# Antibody Fv design against an XRE-family HTH domain

The target is the XRE-family HTH domain of a DNA-binding transcriptional regulator from Halarsenatibacter silvermanii.

Target sequence: MYYYYQKNRLDNLIKHRVERGLTQQDMADYLGMGRSTYQRKEYGENQFLLNESIILMLFFGEPFMDLFGDLFESFARMEVDKNS

Starting Fv, with the heavy chain (HC) and light chain (LC) each numbered sequentially: VH: QVQLVESGGGVVQPGRSLRLSCAASGFRFKIYIMHWVRQAPGKGLEWVAIIGRFGREKYYADSVKGRFTISRDNSKNTLHLQMNSLRAEDTAIYYCAREAPLTQIFSFYYAMDVWGQGTTVTVSS VL: QSVLTQPPSVSEAPRQRVTISCSGSSSNIGSNGVNWYQQFPGKAPKLLIYYNNQRSSGVSDRFSGSKSGTSASLAISGLQSEDEAYYYCAAWDSSTNSVVFGGGTKLTVL

Structure prediction before any mutation:
Amino acid sequence: MYYYYQKNRLDNLIKHRVERGLTQQDMADYLGMGRSTYQRKEYGENQFLLNESIILMLFFGEPFMDLFGDLFESFARMEVDKNS
Amino acid sequence: QVQLVESGGGVVQPGRSLRLSCAASGFRFKIYIMHWVRQAPGKGLEWVAIIGRFGREKYYADSVKGRFTISRDNSKNTLHLQMNSLRAEDTAIYYCAREAPLTQIFSFYYAMDVWGQGTTVTVSS
Amino acid sequence: QSVLTQPPSVSEAPRQRVTISCSGSSSNIGSNGVNWYQQFPGKAPKLLIYYNNQRSSGVSDRFSGSKSGTSASLAISGLQSEDEAYYYCAAWDSSTNSVVFGGGTKLTVL
């Protein structure tokens, strides 16, 4: 059984959003979801769907790792802990 | 109401420069991809340039590459076209146009759903 | 010299049906959605059909679009005199990283 605990805020995504003067409501409207739903996903309390992640990549014009790399850091830490 | 208004057209001599502006209102300008399209007198539509939401991705028609620069200022809701080394064949009405947003990630269509009324550029001796 | 080929003009009697063809290639129509614009003299273009067959908001269901291979078609049924305009097809061209237009078709209602 493999468990991912969502403690990782998507700081890279937040940075890109804020640098462009975009609110969480702007992103929620663009993705067709509620603001609180977007906020929970951005804060790592829920996960974006794959399609939502791809839409965000196209929207920002940023590579996946530049938006969502925080997820891979958490994932990479778990792999290292298993091996050490 | 959703509106695009172009300005900056005029009569200029070949080799000179002009800067066109497009003021956007009634919508969240910064979330839309934008285009310039031109139409020579009595002729069809010719695409000129596209710019991404945040001013990074830019593509140009071959006829204007190296001479024209598209830009945007999202804080002022404006789109611009810097036109250098103007030629007689650049004579046209220039439209700014808003690209409709994607509703599905693999349904690429690049439709222009809102157009300005255009600004006229005449390049003559 | 337009990349997409349209007939220069079409005409038909009122209440009849007309089609306007648009021929392209694998790098444009074959790979990307086709859009159709209506333009009255002295006016800006108006989006009519997007992504092959989707009507823009407020467009009558007398207008329909279709695509097959590298060709697209705009059909107008129940022709009315107010349909007299120029019609342009357009698509993204992946080989040139540009939007390409057809040369335009003048529709005359007889």

All structures and outcomes here are computed, so each verdict reflects a prediction and not a laboratory measurement.

1. The first candidate substitutes F to W at HC position 54, and predicted binding is improved. The starting design cannot be placed reliably on the target, whereas HC W54 settles against target R20, L22, F59 and F60 and hydrogen bonds to the backbone of F59. The indole probably suits this largely hydrophobic patch because it combines a broad ring with a hydrogen bond donor, which phenylalanine lacks. The substitution is kept.

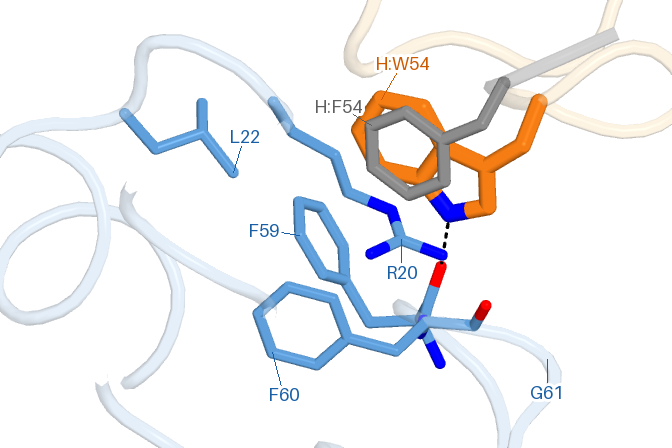
F to W at HC position 54, with the old side chain in gray, the new one in orange and target R20, L22, F59 and F60 in blue. Throughout, dashed lines are the polar contacts of just the one model drawn; the discussion ignores those that don't recur across predictions.

2. P to F at HC position 101 is predicted to be harmful. The proline, in CDR-H3, makes no consistent contact with the target, and with phenylalanine there the binding position becomes uncertain. No lost contact explains the result, and the proline stays.

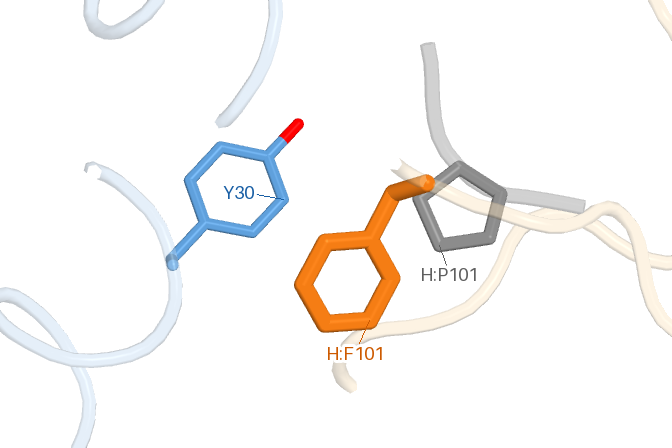
P to F at HC position 101, beside target Y30.

3. This candidate combines I to R at HC position 31, R to K at HC 56 and I to V at HC 105. It scores far below the best design so far and is dropped. Beforehand, HC I31 rests on target F59, HC R56 forms a salt bridge with target E62 and a hydrogen bond to the F60 backbone, and HC I105 lies against target N51, I54 and I55. Afterward, no dependable complex emerges. Adding charge beside an aromatic ring or shortening a packing side chain could each be costly, but the effects cannot be separated.

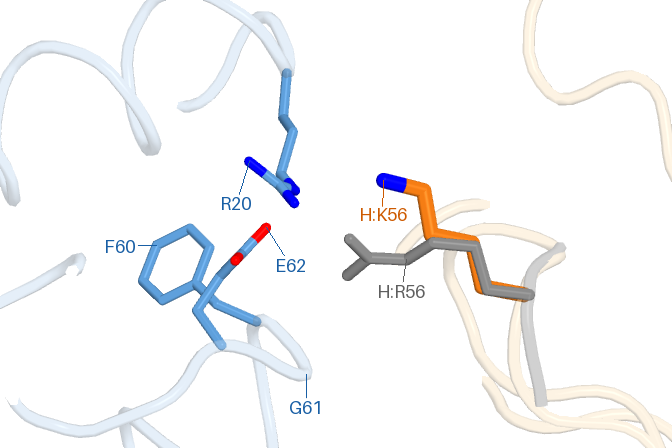
R to K at HC position 56, overlaid on the earlier pose near target R20, F60 and E62.

4. R to H at HC position 28, R to V at HC 53 and W to Y at HC 54 are together predicted to destabilize the complex severely. In the best design so far, HC R28 pairs with target D26 and hydrogen bonds to the G21 backbone, while HC R53 hydrogen bonds to target Y30 and leans on F59. The candidate replaces both along with the tryptophan and has no well-defined placement. Any of the three could be responsible, and none is kept.

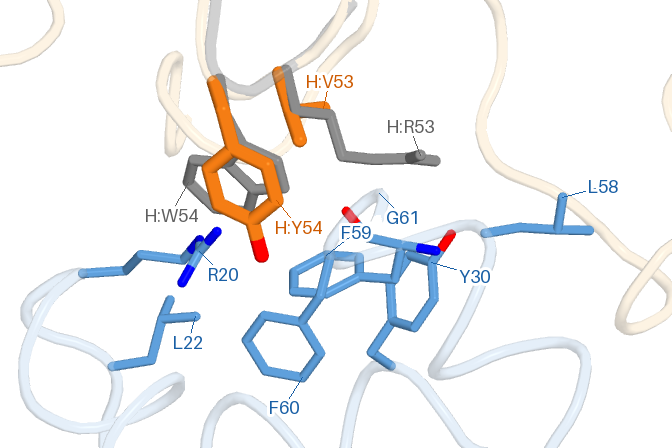
W to Y at HC 54 and R to V at HC 53, overlaid on the earlier pose with target L22, Y30, F59 and F60.

5. With K to R at HC position 30, R to I at HC 53 and W to F at HC 54, predicted binding is greatly reduced. HC K30 normally hydrogen bonds to the backbone of target R20 and G21, but the new model is too uncertain to show whether arginine does the same. The other two substitutions remove side-chain donors to target Y30 and the F59 backbone, which plausibly contributes. The candidate is set aside.

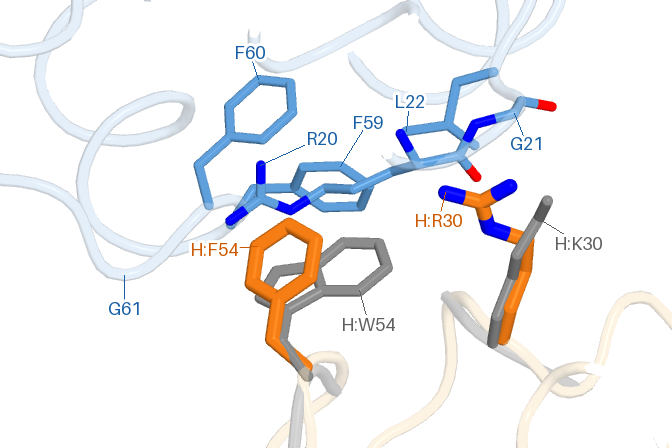
W to F at HC 54 and K to R at HC 30, superimposed on the earlier pose with target R20, G21, L22 and F59.

6. The next candidate carries R to P at HC position 53, W to F at HC 54 and S to A at LC position 56. The set is predicted to be very damaging and is rejected. LC S56, in CDR-L2, has no regular target partner, so suspicion falls on CDR-H2, where the hydrogen bonds to target Y30 and F59 lose their donors and proline may also distort the loop. The candidate yields no trustworthy structure to confirm this.

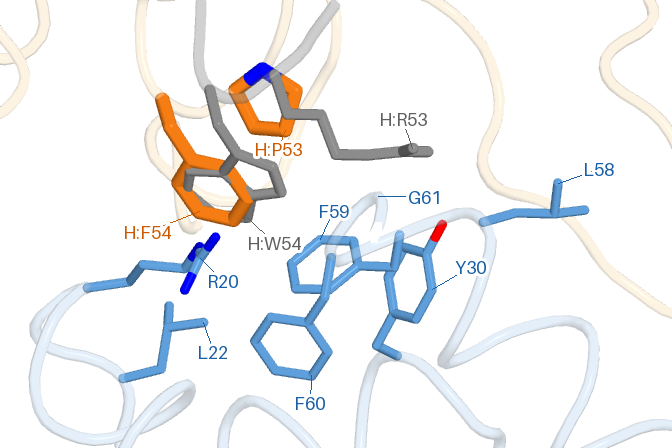
W to F at HC 54 and R to P at HC 53, with target L22, Y30, F59 and F60.

7. R to I at HC position 56, made alone, scores below the best design so far. The arginine sits near the like-charged target R20, but it also reaches target E62 and the F60 backbone. Isoleucine can make neither polar interaction, and the binding position is no longer clear. In this background those interactions appear to outweigh the repulsion, and the arginine is retained.

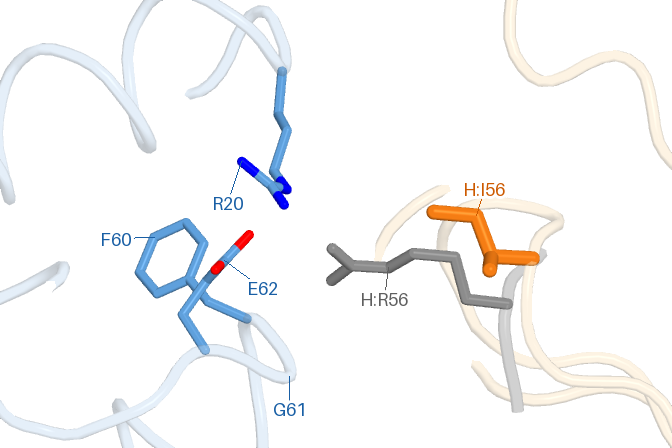
R to I at HC position 56, with target R20, F60, G61 and E62.

8. R to Y at HC position 28 comes with I to R at HC 31 and I to K at HC 105, and predicted binding is sharply reduced. Tyrosine cannot reproduce the salt bridge to target D26, and charged side chains replace the isoleucines that cover target F59 and the N51, I54 and I55 patch. With no reliable placement for the candidate, these remain possible causes only. Nothing is carried forward.

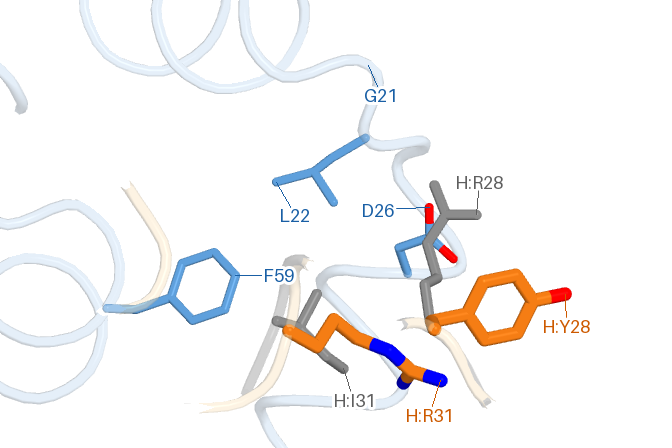
R to Y at HC 28 and I to R at HC 31, overlaid on the earlier pose near target G21, L22, D26 and F59.

9. This candidate makes R to H at HC position 53, W to F at HC 54 and I to S at HC 105. It is predicted to be strongly harmful and is discarded. The original residues touch target Y30, the patch around F59 and the helix bearing I54 and I55, while their replacements cannot be positioned with confidence. Losing the indole is a likely contributor, although the result gives no separate verdict on any substitution.

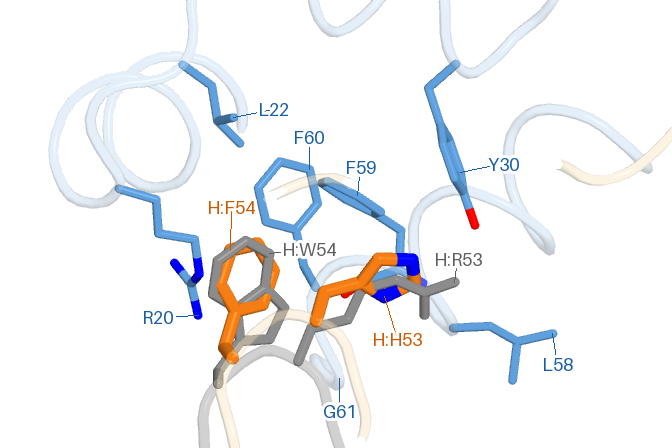
W to F at HC 54 and R to H at HC 53, with target R20, Y30, F59 and F60.

10. I to L at HC position 31, R to H at HC 53 and A to E at HC 100 together score far above the best design so far. HC L31 keeps the contact with target F59 and also reaches D26. HC H53 preserves the hydrogen bond to target Y30 and the contact with F59, and adds packing against Y30. HC 100 has no persistent contact as either residue. Elsewhere, HC P101 now meets target Y30, and HC I105 leaves target I54. A closer fit around the two target aromatics may explain the gain, though no single substitution can be credited. All three are kept.

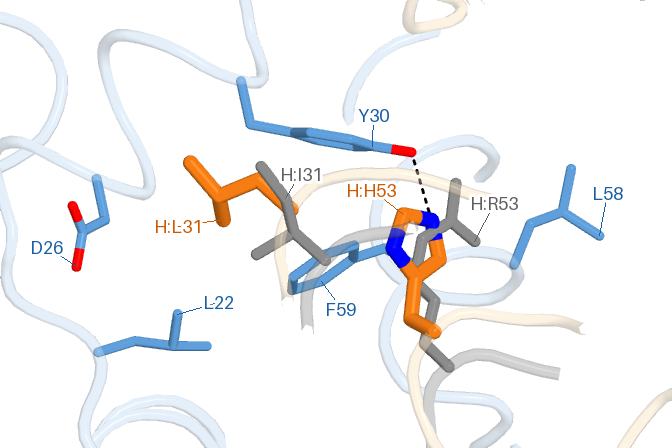
R to H at HC 53 and I to L at HC 31, with target D26, Y30 and F59.

11. W to F at HC position 54, this time alone, is predicted to destabilize the complex. Phenylalanine still touches target R20, L22, F59 and F60, but the hydrogen bond to the F59 backbone disappears. A bond gained between HC K30 and the target G21 backbone does not make up the difference. Since the packing partners are the same, the indole NH, perhaps with the larger ring, seems to be what favors tryptophan. HC W54 stays.

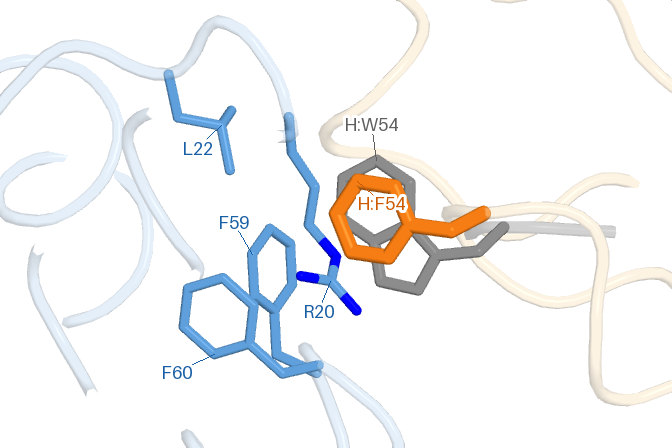
W to F at HC position 54, among target R20, L22, F59 and F60.

12. The substitutions here are R to E at HC position 28, R to M at HC 56 and T to V at HC 103. Predicted binding is greatly reduced, and they are dropped. HC R28 and R56 form salt bridges with target D26 and E62, respectively, while HC T103 only grazes target I55. The candidate has no convincing bound arrangement. Removing both positive charges and putting an acid near target D26 is a reasonable, if unproven, explanation.

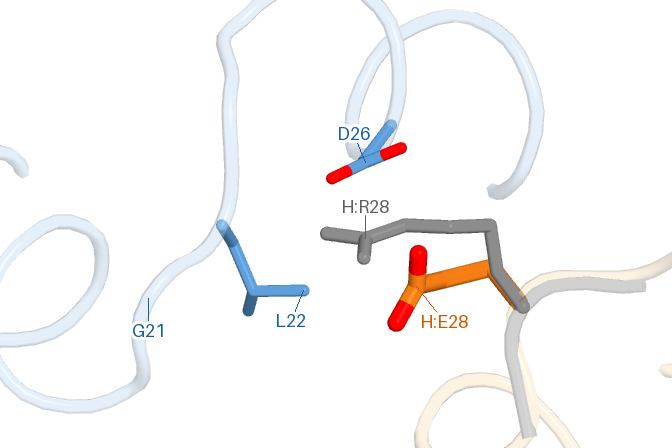
R to E at HC position 28, with target G21, L22 and D26.

13. K to E at HC position 30 is predicted to be highly damaging. Lysine hydrogen bonds to the target R20 backbone and lies along L22. Glutamate merely brushes target L22 and F59, and neighboring HC L31 loses its contact with target D26. Target R20 ends a helix, where exposed backbone carbonyls tend to favor a positively charged donor, so a carboxylate is probably a poor match. The lysine is retained.

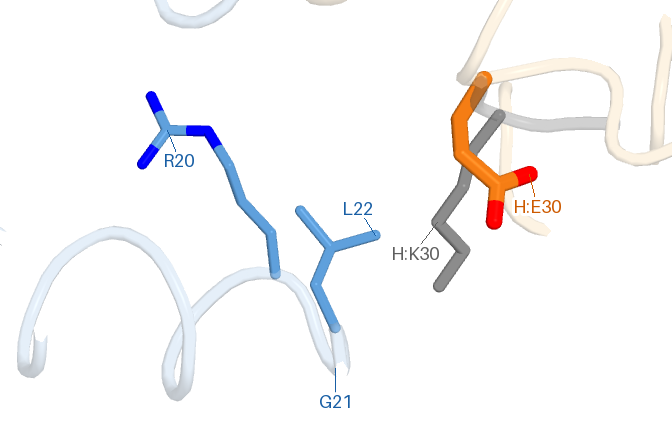
K to E at HC position 30, with target R20, G21 and L22.

14. Three CDR-H3 substitutions, P to F at HC position 101, I to E at HC 105 and F to I at HC 106, are jointly predicted to be advantageous. HC F101 takes over the proline's contact with target Y30. HC 105 and 106 have no consistent partners just before the change, but now glutamate lightly touches target I55 and isoleucine sits against target I54. HC T103 also gains contact with target G32. The loop appears to fit better as a whole, and the set is carried forward. The same phenylalanine is unfavorable in candidate 2, so its effect may depend on its neighbors or be outweighed by them.

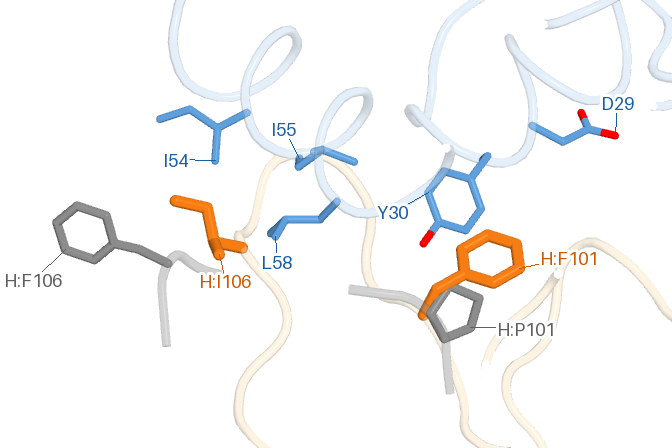
F to I at HC 106 and P to F at HC 101, with the old binder overlaid on the new pose near target D29, Y30, I54 and I55.

15. A candidate with L to M at HC position 31, H to Y at HC 53 and E to D at HC 105 scores far below the best design so far. HC M31 keeps target D26 and F59 and adds Y30, which HC T103 also reaches. HC Y53 hydrogen bonds to target Y30 and still touches F59, but lacks the histidine's packing on Y30. HC D105 loses the faint contact with target I55. Crowding around target Y30 is possible, but the contacts do not clearly account for so large a drop. The candidate is not kept.

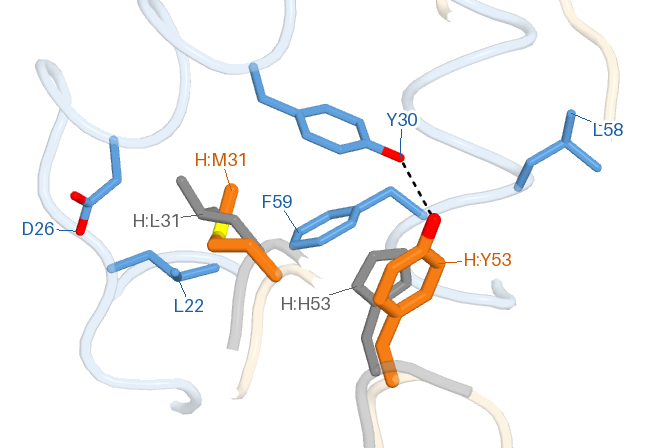
L to M at HC 31 and H to Y at HC 53, with target D26, Y30 and F59.

16. Y to S at HC position 109 is predicted to be helpful and is adopted. Neither residue makes a lasting contact with the target, so direct interactions do not explain the gain. A smaller side chain might let CDR-H3 settle more easily into its bound shape.

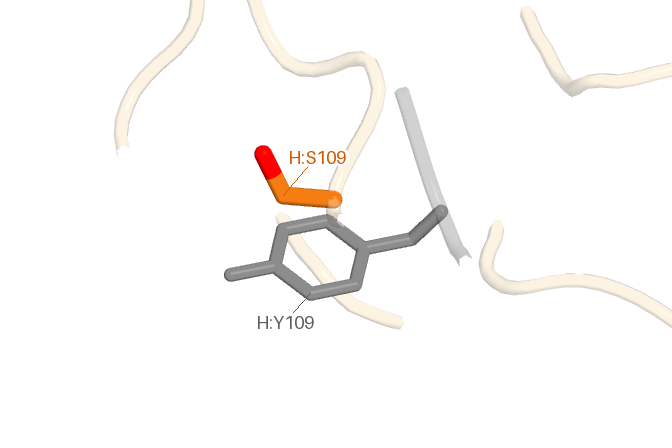
Y to S at HC position 109, with no target residue near enough to be drawn.

17. With R to Y at HC position 56, predicted binding is essentially unchanged. By this stage the arginine is still close to target R20 but no longer bonds to E62 or F60, and tyrosine finds no regular partner. There seems to be little left to lose, which may explain the contrast with candidate 7. The best design so far keeps its arginine.

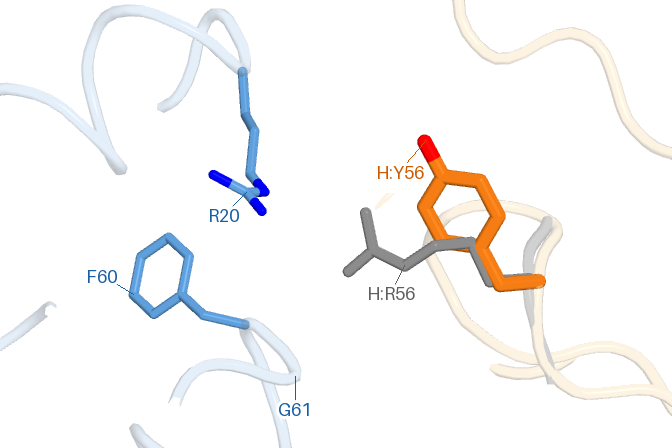
R to Y at HC position 56, with target R20, F60 and G61.

18. K to Y at HC position 30, T to I at HC 103 and F to Y at HC 108 are predicted to destabilize the complex greatly and are rejected. The tyrosine at HC 30 touches target L22 and F59 but lacks the lysine's bond to the R20 backbone. HC 103 moves from target L31 and G32 to target Y30 and I55, while HC 108 stays on target L58. HC R28 loses its bond to the target G21 backbone, and both it and HC L31 stop packing against target D26. New contacts join HC L31 to target Y30, HC R56 to target E62 and HC F101 to target L58. Disruption of CDR-H1 may outweigh these gains, although the substitutions are not tested separately.

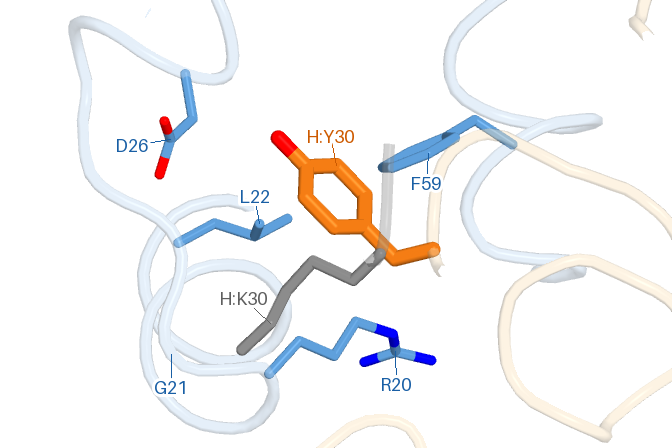
K to Y at HC position 30, with target R20, G21, L22, D26 and F59.

The best design overall is candidate 16, whose predicted binding is greatly improved over the start and whose interface is modelled with confidence. It carries HC L31, H53, W54, E100, F101, E105, I106 and S109, with the LC unchanged.

Final sequence: VH: QVQLVESGGGVVQPGRSLRLSCAASGFRFKLYIMHWVRQAPGKGLEWVAIIGHWGREKYYADSVKGRFTISRDNSKNTLHLQMNSLRAEDTAIYYCAREEFLTQEISFSYAMDVWGQGTTVTVSS VL: QSVLTQPPSVSEAPRQRVTISCSGSSSNIGSNGVNWYQQFPGKAPKLLIYYNNQRSSGVSDRFSGSKSGTSASLAISGLQSEDEAYYYCAAWDSSTNSVVFGGGTKLTVL

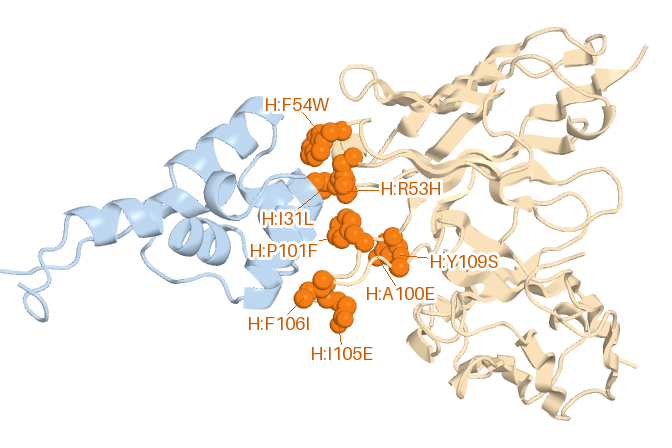
The final complex, with the target in pale blue, the binder in pale orange and side chains that differ from the start as orange spheres.

The predictions favor an interface carried by the three HC loops. Tryptophan at HC 54 has the clearest support, covering target R20, L22, F59 and F60 while donating a backbone hydrogen bond. Beside it, leucine at HC 31 and histidine at HC 53, adopted as part of one set, fit against target D26, Y30 and F59. The polar edge favors positively charged donors, with HC K30 at the target R20 backbone and HC R28 at target G21 and D26. In CDR-H3, hydrophobic side chains place HC F101 on target D29 and Y30, HC I106 on target N51 and I54, and HC F108 on target L58. HC T103 rests on target L31 and G32, and HC Q104, never varied, hydrogen bonds to target N51, E52 and the L31 backbone.

The predictions argue against an acid at HC 30, phenylalanine at HC 54, and removing HC R56 while it bridges to target E62. Less directly, because these changes occur only in combinations, they disfavor replacing HC R28, putting arginine at HC 31, or using an aliphatic residue or tyrosine at HC 53. Extra packing elsewhere does not appear to compensate for losing hydrogen bonds to the target backbone at R20 and G21.